Client: The target is the damage-inducible protein DinB from Pedobacter: MLKQFCKYNNWANSLLLDALKTNSRSLPESCIILFSHIVNAQKIWVCRISGTAPNIAVWQVNNLETCSMLLEESSNALSKIEYLEATDSPIIKYTTSTAGYFETSVNDILMHVFNHGTYHRAQIAKEMKLHNINPVNTDYIQFVRLQ

The starting design is a 94-residue minibinder: SRNFTLRELRGVAAQFKGPGKRYLKVVLKKFLAGISEADQKEVTAFAKKMEAAAKLPEAARDKALEKLQVEANNSPVLKSLMQTILDAFGPFDP

Backbone model:
Amino acid sequence: MLKQFCKYNNWANSLLLDALKTNSRSLPESCIILFSHIVNAQKIWVCRISGTAPNIAVWQVNNLETCSMLLEESSNALSKIEYLEATDSPIIKYTTSTAGYFETSVNDILMHVFNHGTYHRAQIAKEMKLHNINPVNTDYIQFVRLQ
Amino acid sequence: SRNFTLRELRGVAAQFKGPGKRYLKVVLKKFLAGISEADQKEVTAFAKKMEAAAKLPEAARDKALEKLQVEANNSPVLKSLMQTILDAFGPFDP
């Protein structure tokens, strides 16, 4: 299940980034901010799992080139992590600046990352529609139909 | 419709001075465009108080935010604003 959902998440983010690049001249600022947040959050969580420092802020605003680099990096890292989860899911200990100390399984972290992506992609789709830009179809069922 | 906690006020106030400030400005501009001129005046005044509170030393900050918590919880438009900001930054903690 997590392997399939990781493939979906990576497909959906890639498809959306392509649409943002195609519409870059008319793109609302909110779209780049929210997409930046998706890829920033993916990197932060990958780094928490691996015990490394991400050296980025979760709400930093990236240009589309930087978003592309962070997406490729974090998508590849997420794909590798998912192979460990189906049979062995270690507990990750981490601290957030706002909510304190937590212990969370890697499986639950991955589910959070994928749900987080879906949430913000929906915000981006709404912003694109409001600005007369056709949003792309990133529904999970569309991904399944294209297989 | 619901009351907001001091913790939620702290989280929103932090966005007035942190790396999220750019996004908060986008959210506020959109919110203001969708409400009456009288409500815009109330929201703008509240936002200025939140920003000022965020810049206070920690001890004074909580006292200021407690007053702002009461103000927000007694105003339908400020409750709508609080919920809008919390939704925009997401229920998902990275």
């Amino acid at each position: 299940m997590l392997k399939q959902f990781c493939k979906y998440n990576n497909w959906a983010n890639s498809l959306l980034l392509d649409a943002l690049k195609t519409n870059s001249r008319s793109l609302p600022e909110s779209c780049i901010i929210l997409f930046s947040h998706i890829v920033n959050a993916q990197k932060i969580w990958v780094c928490r799992i691996s015990g490394t420092a991400p050296n980025i802020a979760v709400w930093q605003v990236n240009n589309l080139e930087t978003c592309s680099m962070l997406l490729e990096e974090s998508s590849n890292a997420l794909s590798k992590i998912e192979y460990l989860e189906a049979t062995d899911s270690p507990i990750i200990k981490y601290t957030t600046s706002t909510a304190g100390y937590f212990e969370t399984s890697v499986n639950d972290i991955l589910m959070h990352v994928f749900n987080h992506g879906t949430y913000h992609r929906a915000q981006i789709a709404k912003e694109m529609k409001l600005h007369n830009i056709n949003p792309v179809n990133t529904d999970y069922i569309q991904f399944v139909r294209l297989q | 419709s619901r009351n907001f906690t001091l913790r939620e006020l702290r989280g929103v106030a932090a966005q007035f001075k942190g790396p999220g400030k750019r996004y908060l400005k986008v959210v506020l501009k959109k919110f203001l465009a969708g409400i009456s001129e009288a409500d815009q005046k109330e929201v703008t005044a509240f936002a200025k108080k939140m920003e000022a509170a965020a810049k206070l030393p920690e001890a004074a900050r909580d006292k200021a935010l407690e007053k702002l918590q009461v103000e927000a919880n007694n105003s339908p438009v400020l409750k709508s604003l609080m919920q809008t900001i919390l939704d925009a930054f997401g229920p998902f903690d990275p």

How does it sit on DinB?

Consultant: All structures and outcomes here come from computational predictions of the interface, not from measurements. On binder helix 2, Arg22 forms a salt bridge with DinB's Glu29 and leans on Val61, Tyr23 nestles against the target's Ile33, Leu34 and Trp59, and Lys30 pairs with target Glu127. On helix 5, Asp87 has a backbone hydrogen bond with target Tyr119, and Phe89 meets target Trp59.

In the binder's tail loop, Pro91 rests on target Tyr119, and Phe92 on target His112, His116 and Tyr119. Pro94 contacts target Val58 and has a backbone hydrogen bond with target Arg48.

Client: Each round mutates the best binder so far, the reference. What does Phe92→Leu/Pro94→Glu do in the tail?

Consultant: It ranks about level, so the start remains the reference. Leu92 gives up the aromatic ring's contacts and only grazes target Thr98. Glu94 gains a salt bridge with DinB's Arg48 and backbone hydrogen bonds with its Trp45 and His112, while binder Asp93 settles against target Thr96. Gains and losses may cancel.

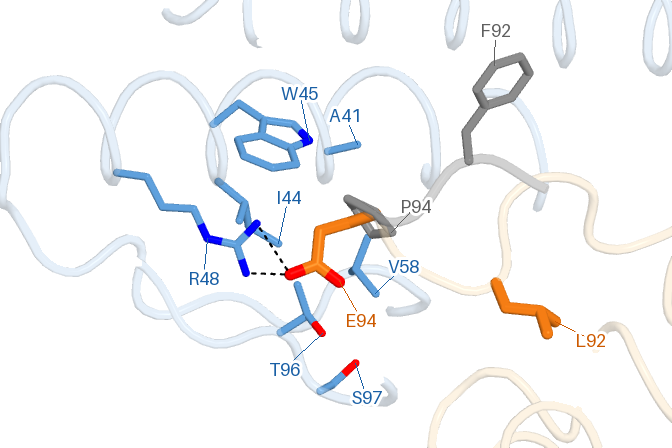
Phe92→Leu/Pro94→Glu, with old side chains gray, new ones orange and target residues, including Trp45, Arg48, Val58 and Thr96, blue. Dashes in these pictures mark polar contacts in a single prediction; a bond that most other predictions lack is treated as absent in the text.

Client: And Val26→His, on helix 2?

Consultant: The ranking is essentially unchanged, and valine stays. Val26 skims the target's helical Glu29, Ser30 and Ile33. The larger, more polar histidine makes fuller contact with target Ser30, but to no computed benefit.

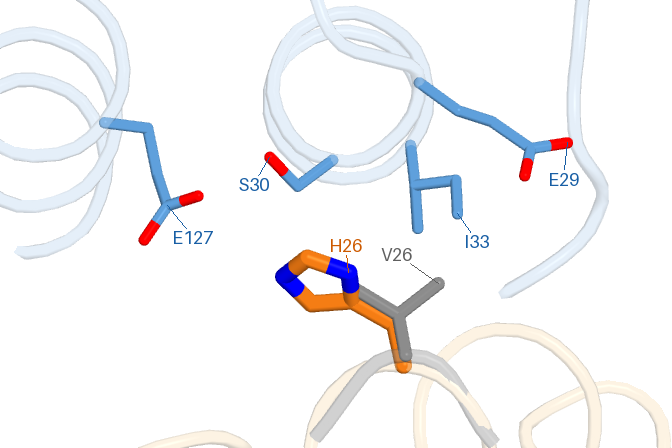
Val26→His beside target Glu29, Ser30, Ile33 and Glu127.

Client: What about Asp87→Glu/Ala88→Leu, on helix 5?

Consultant: That pair ranks worse and is dropped. In the reference, Asp87 bonds to target Tyr119, and Ala88 lightly brushes target Leu34, His120 and Gln123. The variant cannot be placed reliably, so its contacts are unknown. Leucine may be too bulky there, but neither mutation is tested alone.

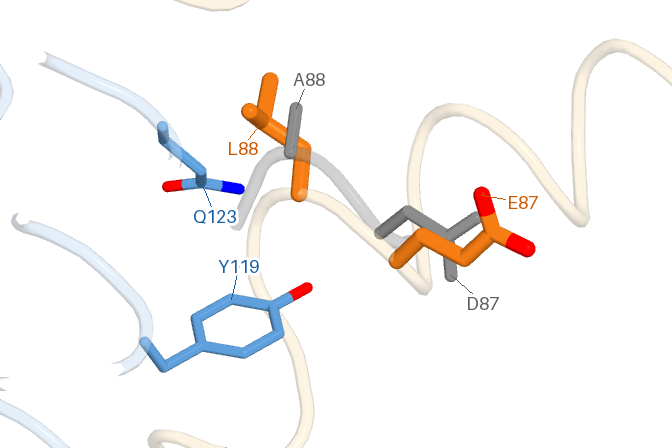
Asp87→Glu/Ala88→Leu near target Tyr119 and Gln123.

Client: How does Val26→Ile fare?

Consultant: It outperforms the start in silico and becomes the reference. Isoleucine makes the same glancing contacts with target Glu29, Ser30 and Ile33, so these don't explain the gain. A little more nonpolar bulk may suit the spot in a way that histidine's polar ring does not.

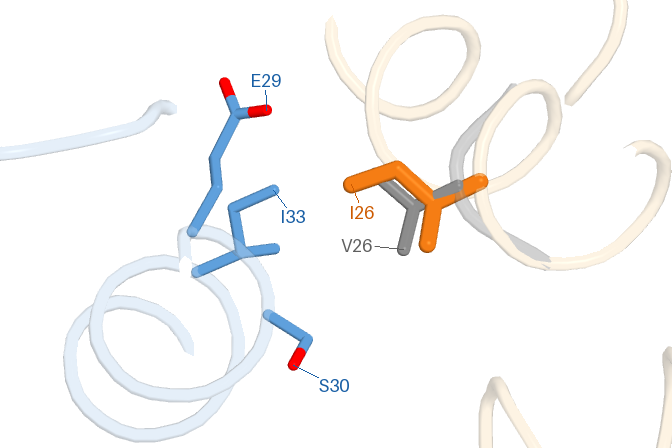
Val26→Ile with target Glu29, Ser30 and Ile33.

Client: What comes of Asp87→Leu/Pro91→Gly?

Consultant: The calculation favors it, and both mutations carry forward. Binder position 87 has backbone hydrogen bonds with target Tyr119 and Gln123 both before and after. In the loop, Gly91 trades proline's contact with target Tyr119 for a faint one with Trp59. Shedding a charge or loosening the tail might help, though the two cannot be separated here.

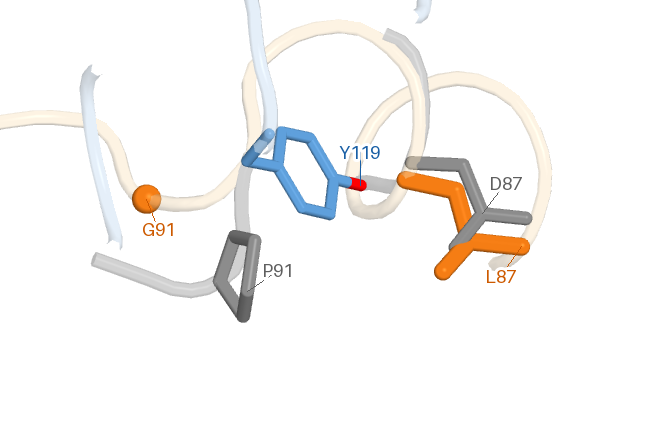
Asp87→Leu/Pro91→Gly around target Tyr119.

Client: And Gly20→Gln/Leu87→Arg, on helices 2 and 5?

Consultant: It ranks lower, so the reference holds. Gln20 lies against target Trp59, which glycine hardly reaches, and Arg87 keeps the backbone bonds with target Tyr119 and Gln123. The contacts show no obvious cause. Charge at 87 may be unwelcome, or glutamine may fit awkwardly.

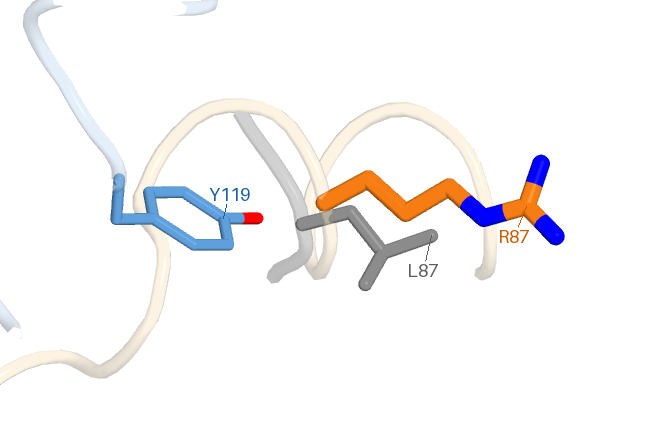
Leu87→Arg beside target Tyr119.

Client: What happens with Phe89→Met, on helix 5?

Consultant: It underperforms in silico, and Phe89 stays. Both side chains lie against Trp59, in a target loop. A flat, rigid ring probably matches the tryptophan's face better than flexible methionine does.

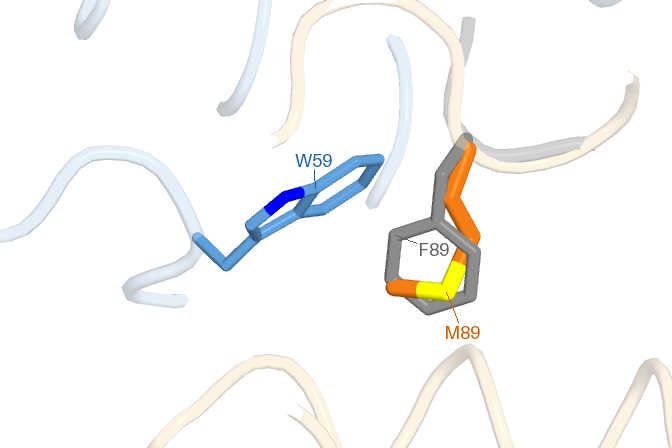
Phe89→Met beside target Trp59.

Client: How about the round with Tyr23→Leu/Pro94→Lys?

Consultant: It ranks far worse and is set aside. The reference has Tyr23 against target Ile33, Leu34 and Trp59, and Pro94 against target Ile44, Trp45 and Val58, with its backbone bond to Arg48. No dependable arrangement emerges for the variant. Leucine may cover the hydrophobic patch less well than tyrosine, but the lysine could also contribute.

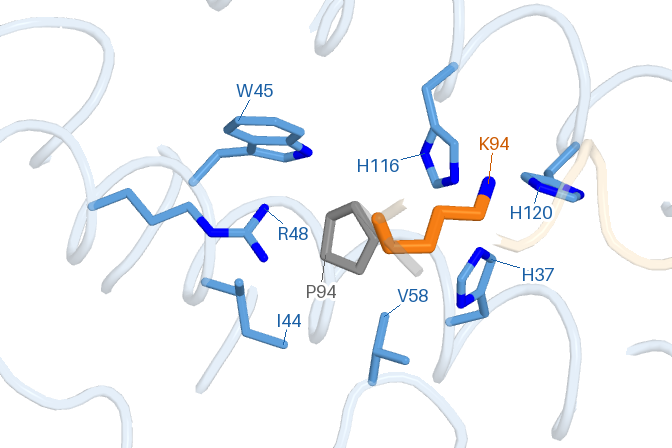
Pro94→Lys among target Ile44, Trp45, Arg48 and Val58.

Client: What does Lys30→Arg/Pro94→Arg do?

Consultant: This pair ranks higher and becomes the reference. On helix 2, Arg30 preserves the salt bridge with target Glu127. At the tail's tip, Arg94 leaves proline's partners, making backbone hydrogen bonds with DinB's Trp45 and His112, lying along its His116 and hydrogen bonding to its His120. Binder Asp93 also gains contact with target Thr98. The rearranged tail is a plausible cause, although Arg30 may share the credit.

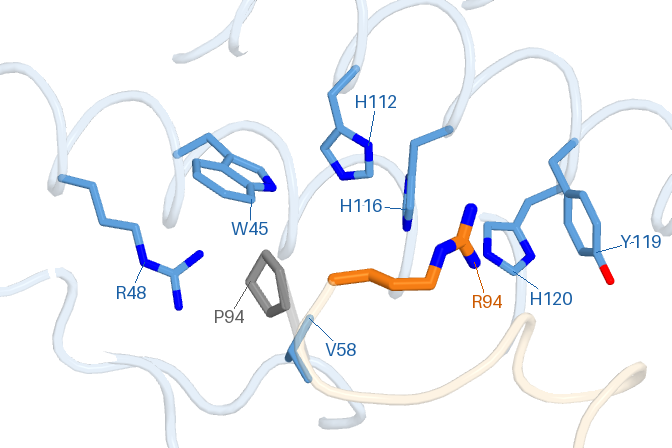
Pro94→Arg with target Trp45, His112, His116 and His120.

Client: And Arg30→Asp/Arg94→Pro?

Consultant: It is disfavored by the calculation, so both arginines stay. Asp30 loses the salt bridge and finds no lasting partner, as might be expected of a short acid near target Glu127. Pro94 returns to target Ile44, Trp45, Arg48 and Val58, abandoning the histidines. Either loss could matter.

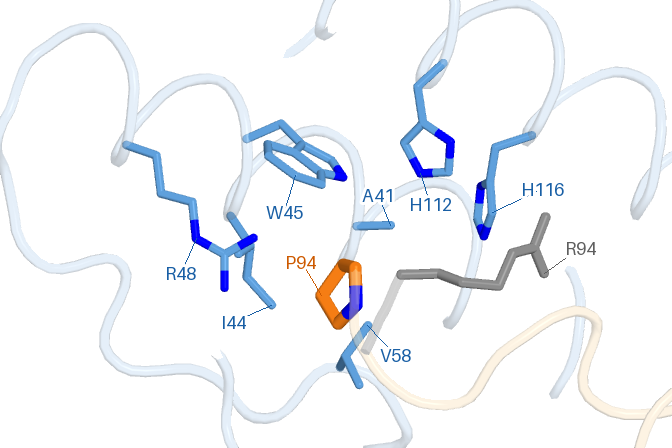
Arg94→Pro among target Ile44, Trp45, Arg48, Val58 and His112.

Client: Where does Tyr23→Val/Leu87→Met land?

Consultant: It ranks far lower and is not kept. With no trustworthy placement, the fate of Leu87's backbone bond to target Tyr119 is unknown. Valine seems too short to span target Ile33, Leu34 and Trp59 as tyrosine does, though this round doesn't isolate it.

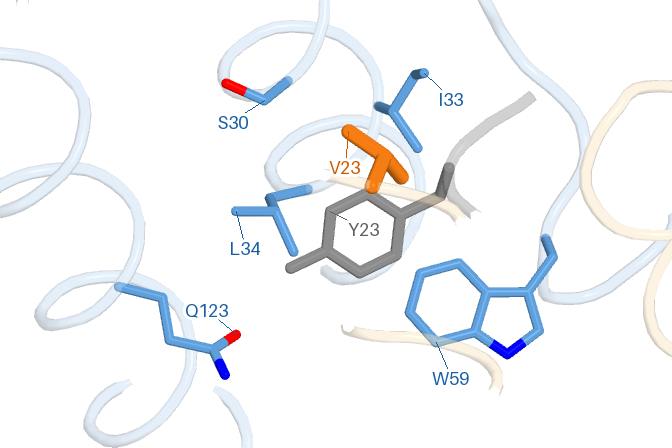
Tyr23→Val facing target Ile33, Leu34 and Trp59.

Client: What about Tyr23→Arg alone?

Consultant: It is computed to be strongly unfavorable, and Tyr23 stays. The variant's position on DinB is uncertain, but here a single mutation is responsible. Arginine is long yet charged, which suggests that the target's Ile33, Leu34 and Trp59 prefer a broad aromatic surface. The leucine and valine rounds fit that reading.

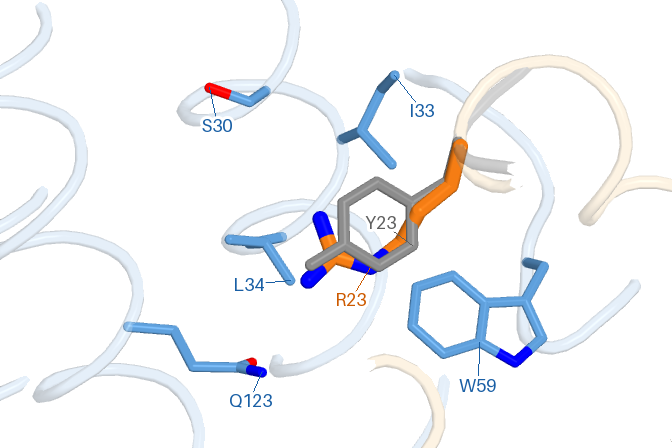
Tyr23→Arg, laid onto the earlier design's pose, with target Ile33, Leu34 and Trp59.

Client: How does Ile26→Ser compare?

Consultant: It underperforms by a wide margin in silico and is discarded. In the current reference, Ile26 sits against target Glu29 and Ser30, whereas serine holds no consistent contact. Binder Arg94 also loses its hydrogen bonds with target Trp45 and His120. Bulk at 26 may therefore help seat the whole binder, tail included.

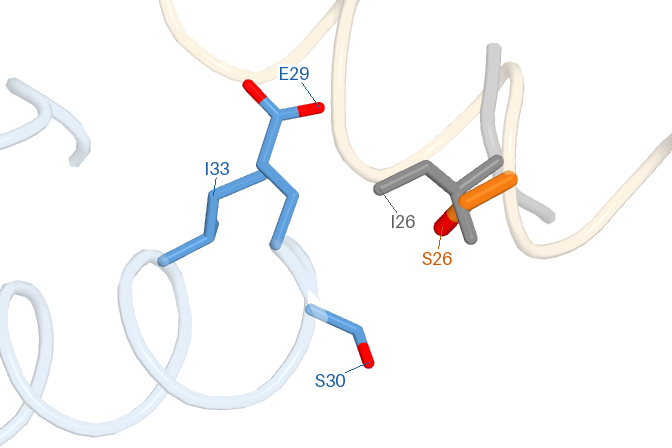
Ile26→Ser near target Glu29, Ser30 and Ile33.

Client: And Gly90→Ser, in the loop after helix 5?

Consultant: The calculation strongly disfavors it, so glycine remains. Gly90 only grazes target Tyr119, and the variant has no reliable docking, so contacts explain little. The loop may need a backbone turn or a close approach that glycine allows.

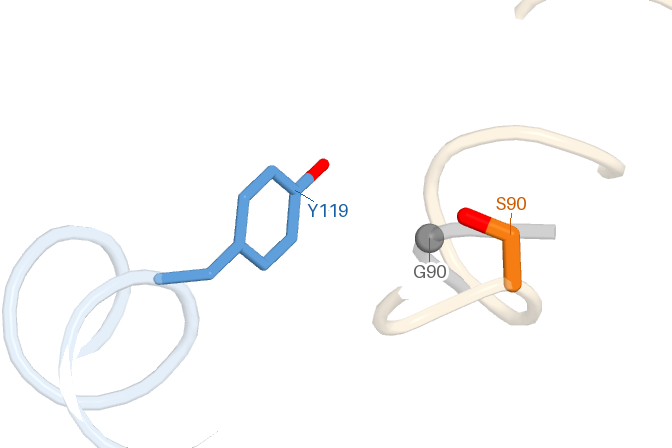
Gly90→Ser beside target Tyr119.

Client: What of Arg22→Phe/Phe89→Gly?

Consultant: It ranks far worse, leaving the reference unchanged. The prediction settles on no clear binding mode. Phenylalanine cannot reproduce Arg22's salt bridge with target Glu29, and glycine has no side chain to set against target Trp59. Both helices probably lose an anchor, at unknown individual cost.

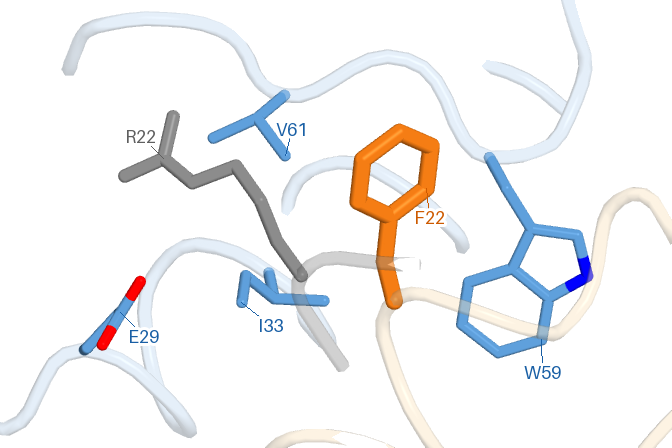
Arg22→Phe with target Glu29, Ile33, Trp59 and Val61.

Client: Which design ranks best overall?

Consultant: The one carrying Val26→Ile/Lys30→Arg/Asp87→Leu/Pro91→Gly/Pro94→Arg. It ranks far better than the start, and its interface is predicted with confidence. Its sequence is: SRNFTLRELRGVAAQFKGPGKRYLKIVLKRFLAGISEADQKEVTAFAKKMEAAAKLPEAARDKALEKLQVEANNSPVLKSLMQTILLAFGGFDR

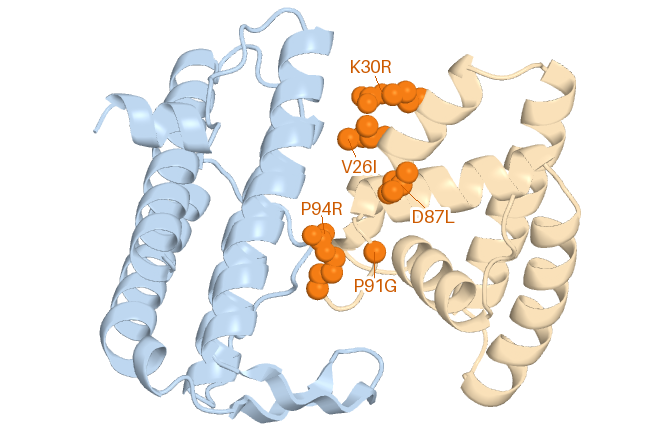
The whole final complex, with the target pale blue, the binder pale orange and side chains that differ from the start as orange spheres.

Client: So what does this target want from a binder?

Consultant: On helix 2, the predictions favor aromatic Tyr23 over the target's Ile33, Leu34 and Trp59, with nonpolar Ile26 nearby. Positive side chains at binder positions 22 and 30 flank them, pairing with target Glu29 and Glu127. On helix 5, they favor Phe89 against target Trp59, with uncharged Leu87 and small Ala88 making backbone bonds with target Tyr119 and Gln123.

The favored tail has glycines at 90 and 91, Asp93 hydrogen bonding to target Ser97 and Thr98, and Arg94 reaching target Trp45, His112, His116 and His120.

The evidence is clearest at binder positions 23, 26, 89 and 90, where single mutations isolate the effects. There, the predictions argue against replacing either aromatic ring, shrinking 26 to a small polar residue, or giving Gly90 a side chain.